Engineer: The target is a tail fiber assembly protein from Pseudomonas.

Target sequence: MKTFARVQDGLVSELILINEDQDITEMFHPSMIWVDASNVEGVCENWLATNDNGVWLFAENVDSAATPEEIYATNRSNQSALQAQASTSMTPLLLSLQLGDATEVETSLAKSWQAYSRALKEVDLNVQNPAWPSPPA

Starting binder: SRRRRKYSKAERERFLRQLEYSLYYYQRAVAQYEARKGSMSEREKQRYIKRMQTYAEGILELIEELR

The predicted pose of the binder on its target:
Amino acid sequence: MKTFARVQDGLVSELILINEDQDITEMFHPSMIWVDASNVEGVCENWLATNDNGVWLFAENVDSAATPEEIYATNRSNQSALQAQASTSMTPLLLSLQLGDATEVETSLAKSWQAYSRALKEVDLNVQNPAWPSPPA
Amino acid sequence: SRRRRKYSKAERERFLRQLEYSLYYYQRAVAQYEARKGSMSEREKQRYIKRMQTYAEGILELIEELR
């Protein structure tokens, strides 16, 4: 996994994780500034990011850092929203299973949504950029 | 003929892939904002709005490159 920071207005605006075999230049228009931050310990949103003669420098921005309480509240709210989406997606599948007329595809998809919901519960809510699982198709 | 060919097949396929990823992350930012805006500070709201604007601008640039 590689961590890429999107730099905007001298700040880390967001972070994404991509696979080792992905190329950031194939993913986004070059007008966006994406910087490999895989070796930048503790980097998160709102850190300072400056280019010094072609070398990117990152520094903690203590004046705009989210508090641990803000981090947790944000992540808890996001977790709740994703759980609700999962429940909405699972409901017709569970009904088909209960009625005994679920197809093999519907059964497999229901299992995938259950695995996703369990993965959501395991996300570390105390870190700035948690690894949110991807939903099933 | 006209002016020079704008982009090769490979270049156009690259712009299409970039468009697909940009649409995905744009839609994800919108979903996150809509789900959380009731609990966001004004500073956090402005960060998400700017994030969505940045992706929207990039999407429009990619569409123009493909015309």
């Amino acid at each position: 996994m590689k961590t890429f920071a999107r730099v905007q207005d001298g700040l880390v605006s967001e972070l994404i994780l991509i696979n080792e075999d992905q190329d950031i230049t194939e993913m986004f228009h070059p007008s966006m500034i994406w910087v490999d931050a895989s070796n930048v310990e503790g980097v998160c949103e709102n850190w300072l990011a400056t280019n010094d003669n072609g070398v990117w420098l990152f520094a903690e921005n203590v004046d705009s850092a989210a508090t641990p309480e803000e981090i947790y509240a944000t992540n808890r709210s996001n977790q709740s929203a994703l759980q609700a989406q999962a429940s909405t997606s699972m409901t017709p599948l569970l009904l088909s299973l209960q009625l005994g007329d679920a197809t093999e595809v519907e059964t497999s998809l229901a299992k995938s949504w259950q695995a996703y919901s369990r993965a959501l519960k395991e996300v570390d809510l105390n870190v700035q950029n948690p690894a949110w699982p991807s939903p099933p198709a | 003929s006209r002016r020079r060919r704008k982009y090769s097949k490979a270049e156009r396929e690259r712009f299409l892939r970039q468009l697909e990823y940009s649409l995905y992350y744009y839609q994800r930012a919108v979903a996150q904002y809509e789900a959380r805006k009731g609990s966001m500070s004004e500073r956090e709201k402005q960060r998400y709005i700017k994030r969505m604007q940045t992706y929207a601008e990039g999407i429009l640039e990619l569409i123009e490159e493909l015309r």

Analyst: All structures and binding effects here are computed predictions, not measurements.

Engineer: The first trial swaps the binder's Y to Q at position 21, in helix 1, and R to I at position 47, in helix 2. What happens?

Analyst: Y21 hydrogen-bonds to target Q22 and rests on M27, while R47 forms a salt bridge with target E45 and touches N46. The variant ranks far lower than the start. It has no reliable docked position, and neither swap can be blamed separately.

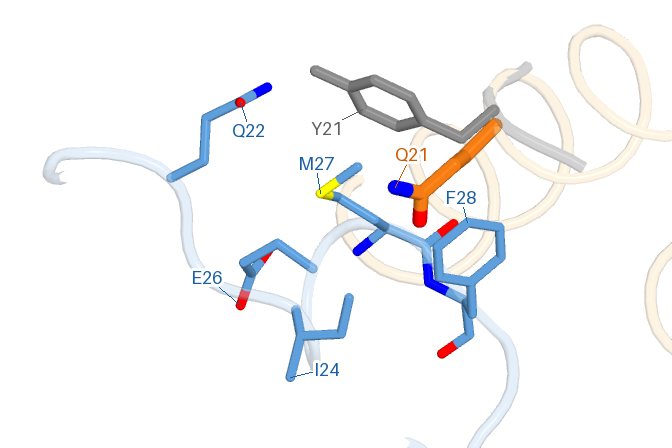
Y to Q at position 21 is overlaid on the earlier pose, with the old side chain gray, the new one orange, and target residues including Q22 and M27 blue. Each close-up shows one of several predicted models, with close polar atoms joined by dashes; the text goes by what most predictions agree on, which may be fewer bonds.

Engineer: What about R to P at position 51 with E to V at position 61?

Analyst: Both lie in helix 2. R51 hydrogen-bonds to the target's S13 backbone, lies against E14 and pairs with E45, despite the target's positive R6 nearby. E61 grazes target H29. This is a much poorer predicted binder, with no dependable pose. Proline may disrupt the helix besides removing arginine's contacts.

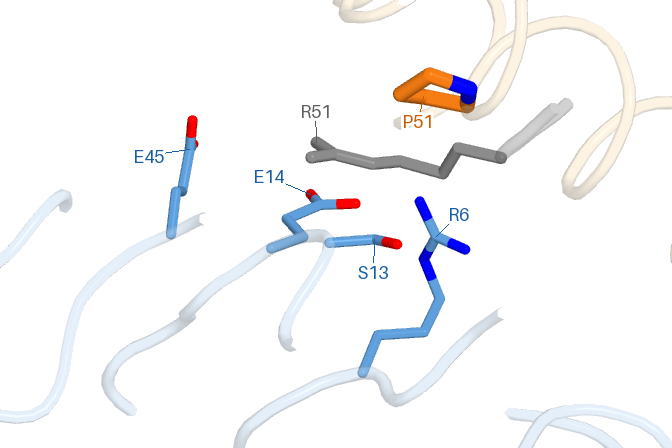
R to P at position 51 is shown with target R6, S13, E14 and E45.

Engineer: And R to V at position 51 alone, replacing that same arginine?

Analyst: It also ranks far lower and cannot be placed confidently. A short, nonpolar valine can replace neither the salt bridge to target E45 nor the bond to S13, which probably explains the drop.

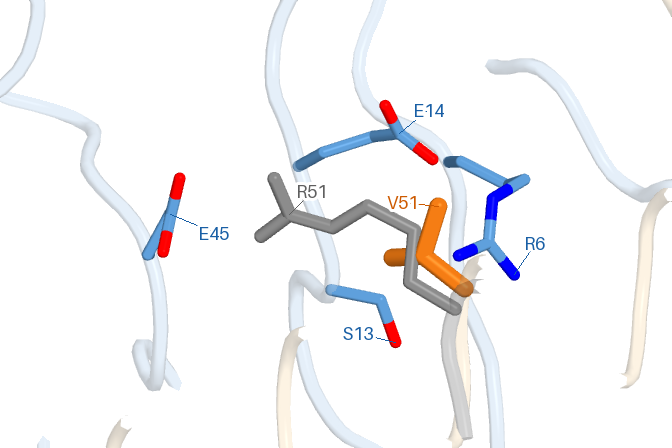
R to V at position 51 is overlaid on the earlier pose beside target S13, E14 and E45.

Engineer: How does R to N at position 43 fare?

Analyst: R43, in helix 2, only brushes target S64 and E70. The ranking is about the same, so the start remains the incumbent. N43 makes no lasting contact, suggesting those glancing touches matter little.

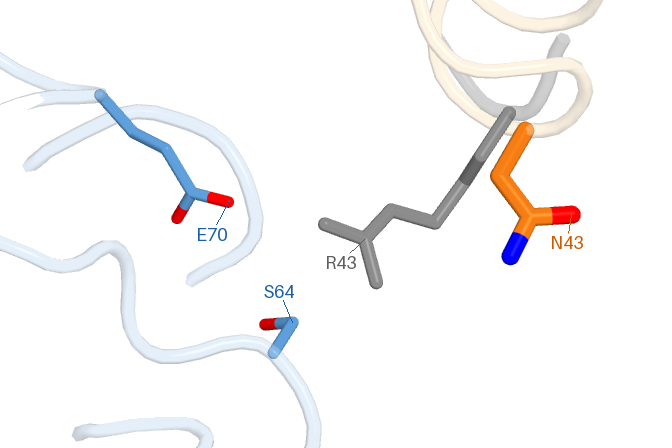
R to N at position 43 appears with target S64 and E70.

Engineer: What does F to T at position 15 do?

Analyst: F15, in helix 1, has no steady contact with the target. The variant ranks higher and becomes the incumbent. T15 has none either, although binder E65 gains a hydrogen bond to target H29. Local contacts don't explain the gain, which may be indirect.

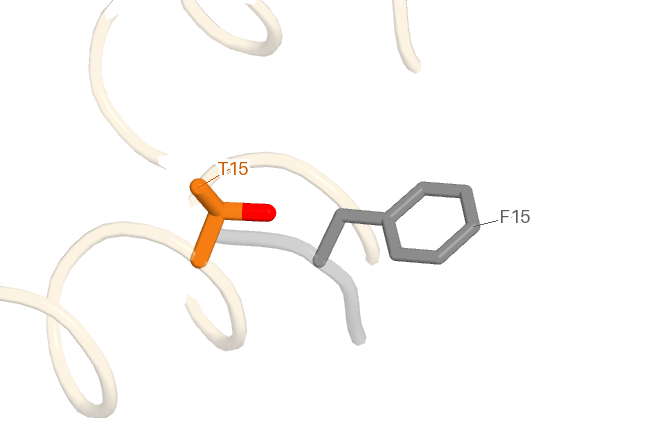
F to T at position 15 has no target residue close enough to draw.

Engineer: With T15 in place, what about Y to L at position 24?

Analyst: Y24, in helix 1, hydrogen-bonds to target Y116 and leans on P135. The result is a better predicted binder and the new incumbent. L24 keeps only the P135 contact. Binder Q18 now meets target E26 and binder Y21 meets target A137, while binder R36 loses its bond to target T74. The smaller side chain may let the helix settle more snugly.

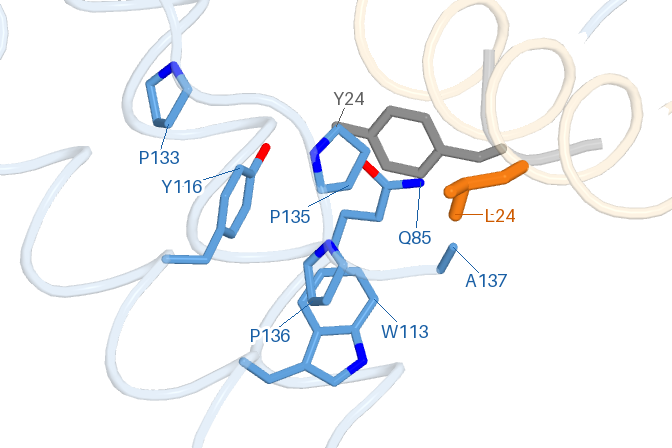
Y to L at position 24 is shown among target residues including Y116, P135 and A137.

Engineer: Next come Q to N at position 27 and R to L at position 51.

Analyst: Q27, in helix 1, skims target Q85, and R51 engages target S13, E14 and E45. The pair is expected to make a much weaker binder. N27 loses touch, and L51 retains only E14. Binder E61 gains a bond to target H29, while binder R14 loses one to target T25. Given the valine result, losing arginine's polar contacts is the likelier cause.

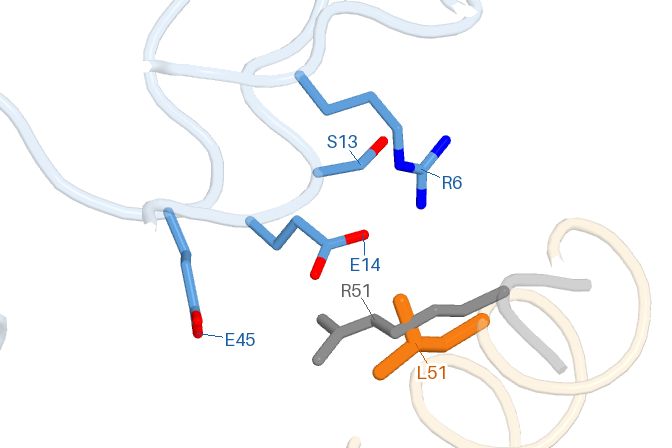
R to L at position 51 appears beside target R6, S13, E14 and E45.

Engineer: What about Y to L at position 21?

Analyst: In the incumbent, Y21 bonds to target Q22 and sits against M27 and A137. The variant ranks far lower. L21 keeps the packing but not the hydrogen bond, and binder R14 lets go of target T25. Whether either loss causes the drop is unclear.

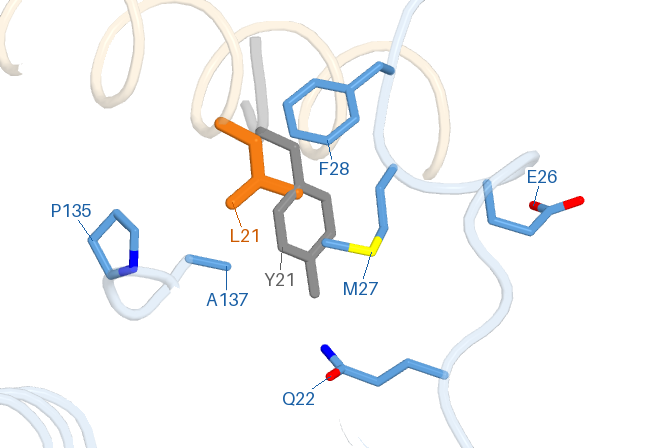
Y to L at position 21 is shown near target Q22, M27 and A137.

Engineer: And Y to F at position 21, removing the hydroxyl from the residue that bonds to target Q22?

Analyst: The ranking hardly moves, and the incumbent stays. F21 touches just target M27, so the Q22 bond looks dispensable and is unlikely to explain leucine's result.

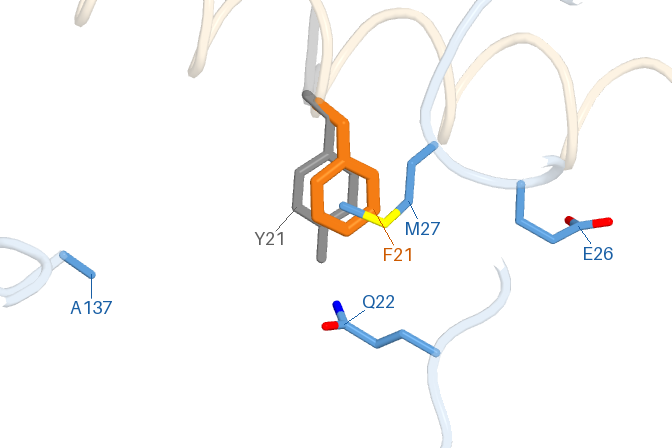
Y to F at position 21 appears with target Q22, E26, M27 and A137.

Engineer: How about R to K at position 14 with S to Q at position 39?

Analyst: R14, in helix 1, hydrogen-bonds to target T25 and both touches and salt-bridges E26. S39, in the loop, has no regular partner. Predicted binding is essentially unchanged, and neither swap is kept. K14 merely rests on target E26 and Q39 grazes target S77, so R14's polar contacts appear optional.

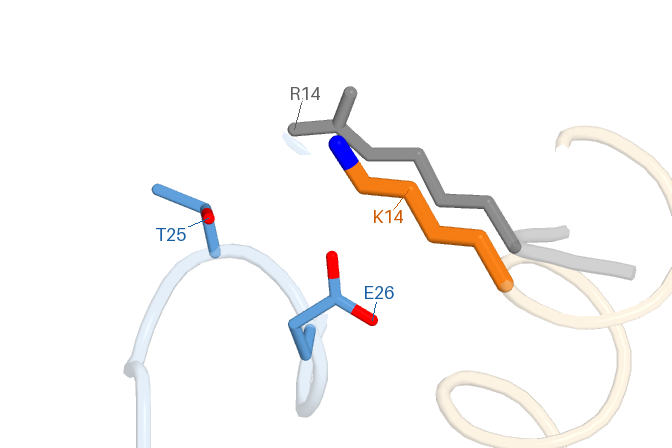
R to K at position 14 is shown with target T25 and E26.

Engineer: What follows from Y to R at position 21 plus S to R at position 22?

Analyst: Y21 contacts target Q22, M27 and A137, while binder S22 lightly touches target M27, F28 and H29. This is a far poorer predicted binder, with no trustworthy pose. Two long, charged side chains may fit badly against the nonpolar M27 and F28, though their effects can't be separated.

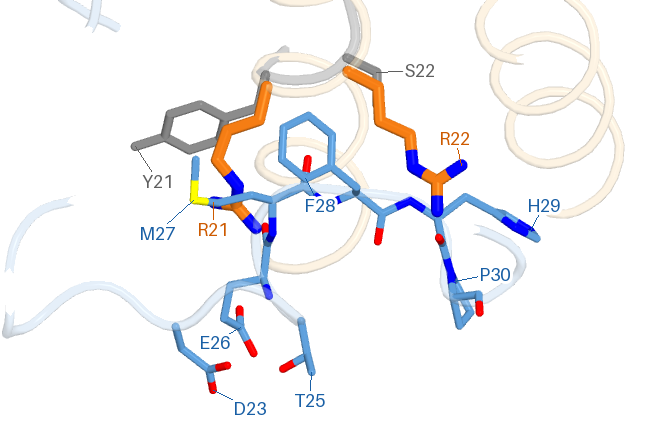
Y to R at position 21 and S to R at position 22 are overlaid on the earlier pose near target M27, F28 and H29.

Engineer: And Y to N at position 21, facing those same target residues Q22, M27 and A137?

Analyst: It ranks about level with the incumbent, which stays. N21 still meets target M27, while binder R14 and E65 lose their bonds to target T25 and H29. A ring seems unnecessary, and the contacts don't explain why asparagine is tolerated when leucine is not.

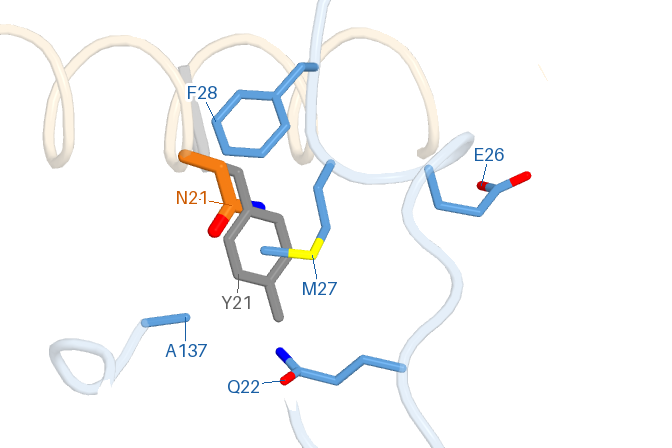
Y to N at position 21 appears near target Q22, M27 and A137.

Engineer: What if Y to F at position 21 comes with G to V at position 58?

Analyst: Y21 has those same partners, and G58, in helix 2, scarcely reaches target H29. This design is expected to be a stronger binder and becomes the incumbent. F21 rests on target M27, and V58 nestles against target H29 and M32. Binder R14 and Q32 lose bonds to target T25 and N78, and binder Q18 leaves target E26. Since F21 alone changes little, valine probably supplies the gain by filling space that glycine leaves empty.

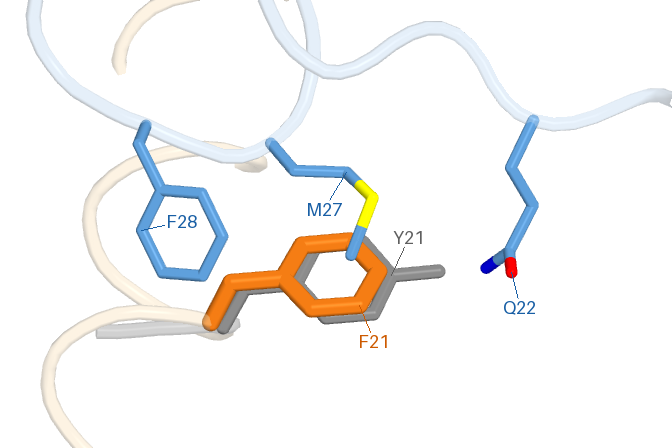
Y to F at position 21 is shown with target Q22, M27 and F28, the old binder overlaid on the new pose.

Engineer: On that incumbent, what does R to K at position 14 do alone?

Analyst: R14 now only lies against target E26. The ranking is much the same, so arginine stays. K14 adds a salt bridge to E26, and binder R43 gains one to target D63, with no evident benefit.

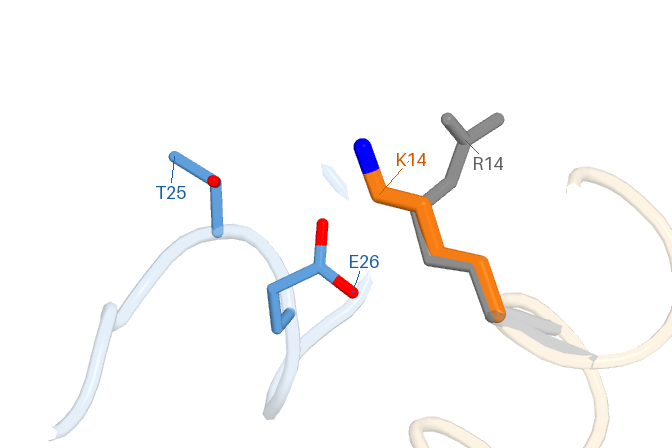
R to K at position 14 appears with target T25 and E26, the old binder overlaid on the new pose.

Engineer: And S to Q at position 39 alone?

Analyst: S39 has no stable target contact. The variant is a comparable predicted binder and isn't kept. Q39 finds no partner either, which probably explains the lack of change.

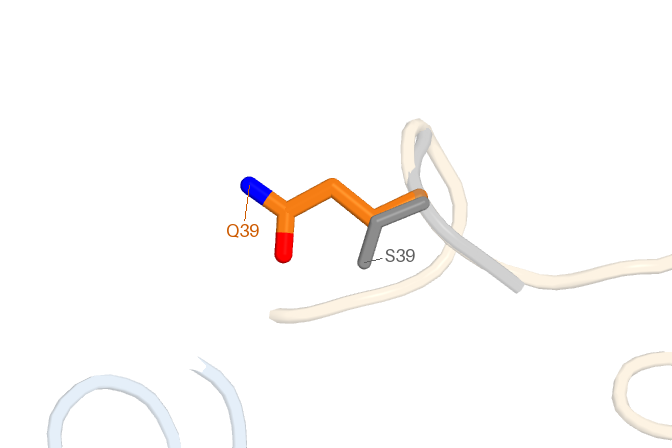
S to Q at position 39 is shown with the old binder on the new pose and no target residue near enough to draw.

Engineer: What about T to I at position 54 with A to I at position 56?

Analyst: In helix 2, T54 hydrogen-bonds to target Q8, while A56 has no consistent target contact. The variant ranks far lower and lacks a reliable pose. The lost hydroxyl or the added bulk at either site could be responsible.

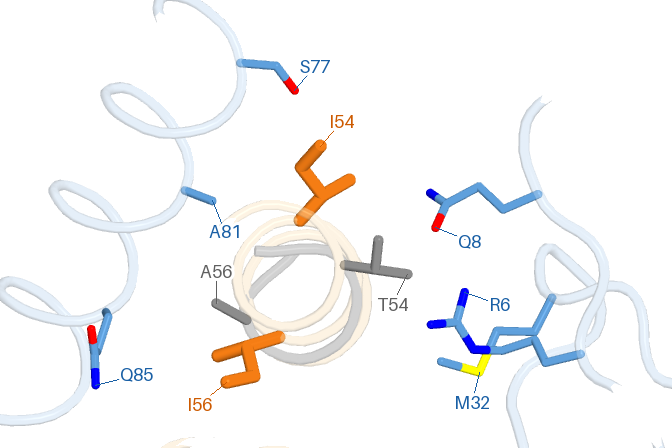
T to I at position 54 and A to I at position 56 are overlaid on the earlier pose near target R6, Q8, M32 and A81.

Engineer: How does Y to R at position 48 fare?

Analyst: Y48, in helix 2, makes no sustained target contact. The ranking is about even, and the incumbent stays. The pose shifts, R48 brushes target E45 and binder R47 gains a hydrogen bond to target N46, apparently to no net advantage.

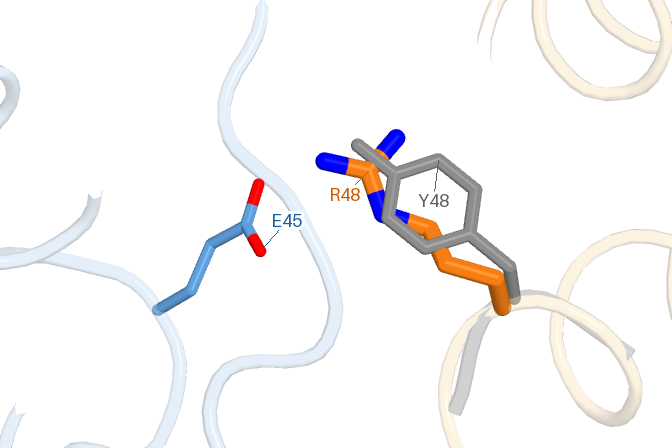
Y to R at position 48 appears with target E45, the old binder overlaid on the new pose.

Engineer: Which design ranks highest overall?

Analyst: The one carrying F to T at position 15, Y to F at position 21, Y to L at position 24 and G to V at position 58. It ranks far higher than the start, with a confidently predicted interface.

Final binder: SRRRRKYSKAERERTLRQLEFSLLYYQRAVAQYEARKGSMSEREKQRYIKRMQTYAEVILELIEELR

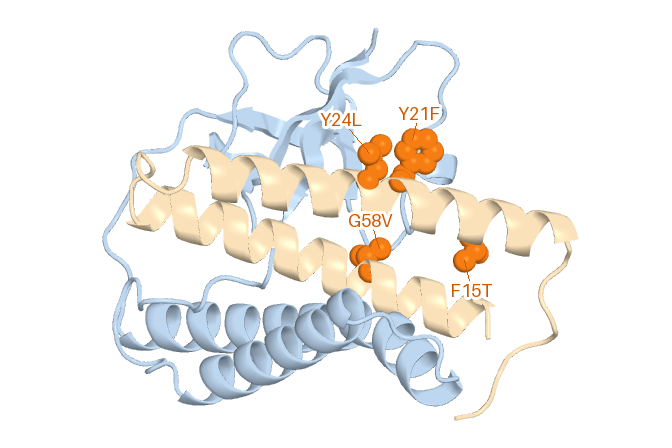
The final complex shows the target in pale blue, the binder in pale orange and the side chains changed from the start as orange spheres.

Engineer: So what does this target want from a binder?

Analyst: The predictions favor covering the target's M27, F28, H29 and M32 with largely nonpolar side chains, here binder F21, Y25, Y55, V58 and L62. Around these, binder Q18 bonds to the target backbone, Y55 to target E14 and E65 to target H29, while binder R17 and K50 pair with target E26 and D9. Most of these roles rest on modelled contacts alone.

The clearest preference is for arginine at binder position 51, reaching target S13 and E45. The predictions also favor threonine at 15, leucine at 24 and probably valine at 58. Position 21 accepts tyrosine, phenylalanine or asparagine, and the swaps at 14, 39, 43 and 48 matter little. The things to avoid are nonpolar replacements at 51 and leucine at 21. Also disfavored, though only as pairs, are binder Q21 with I47, R21 with R22, and I54 with I56.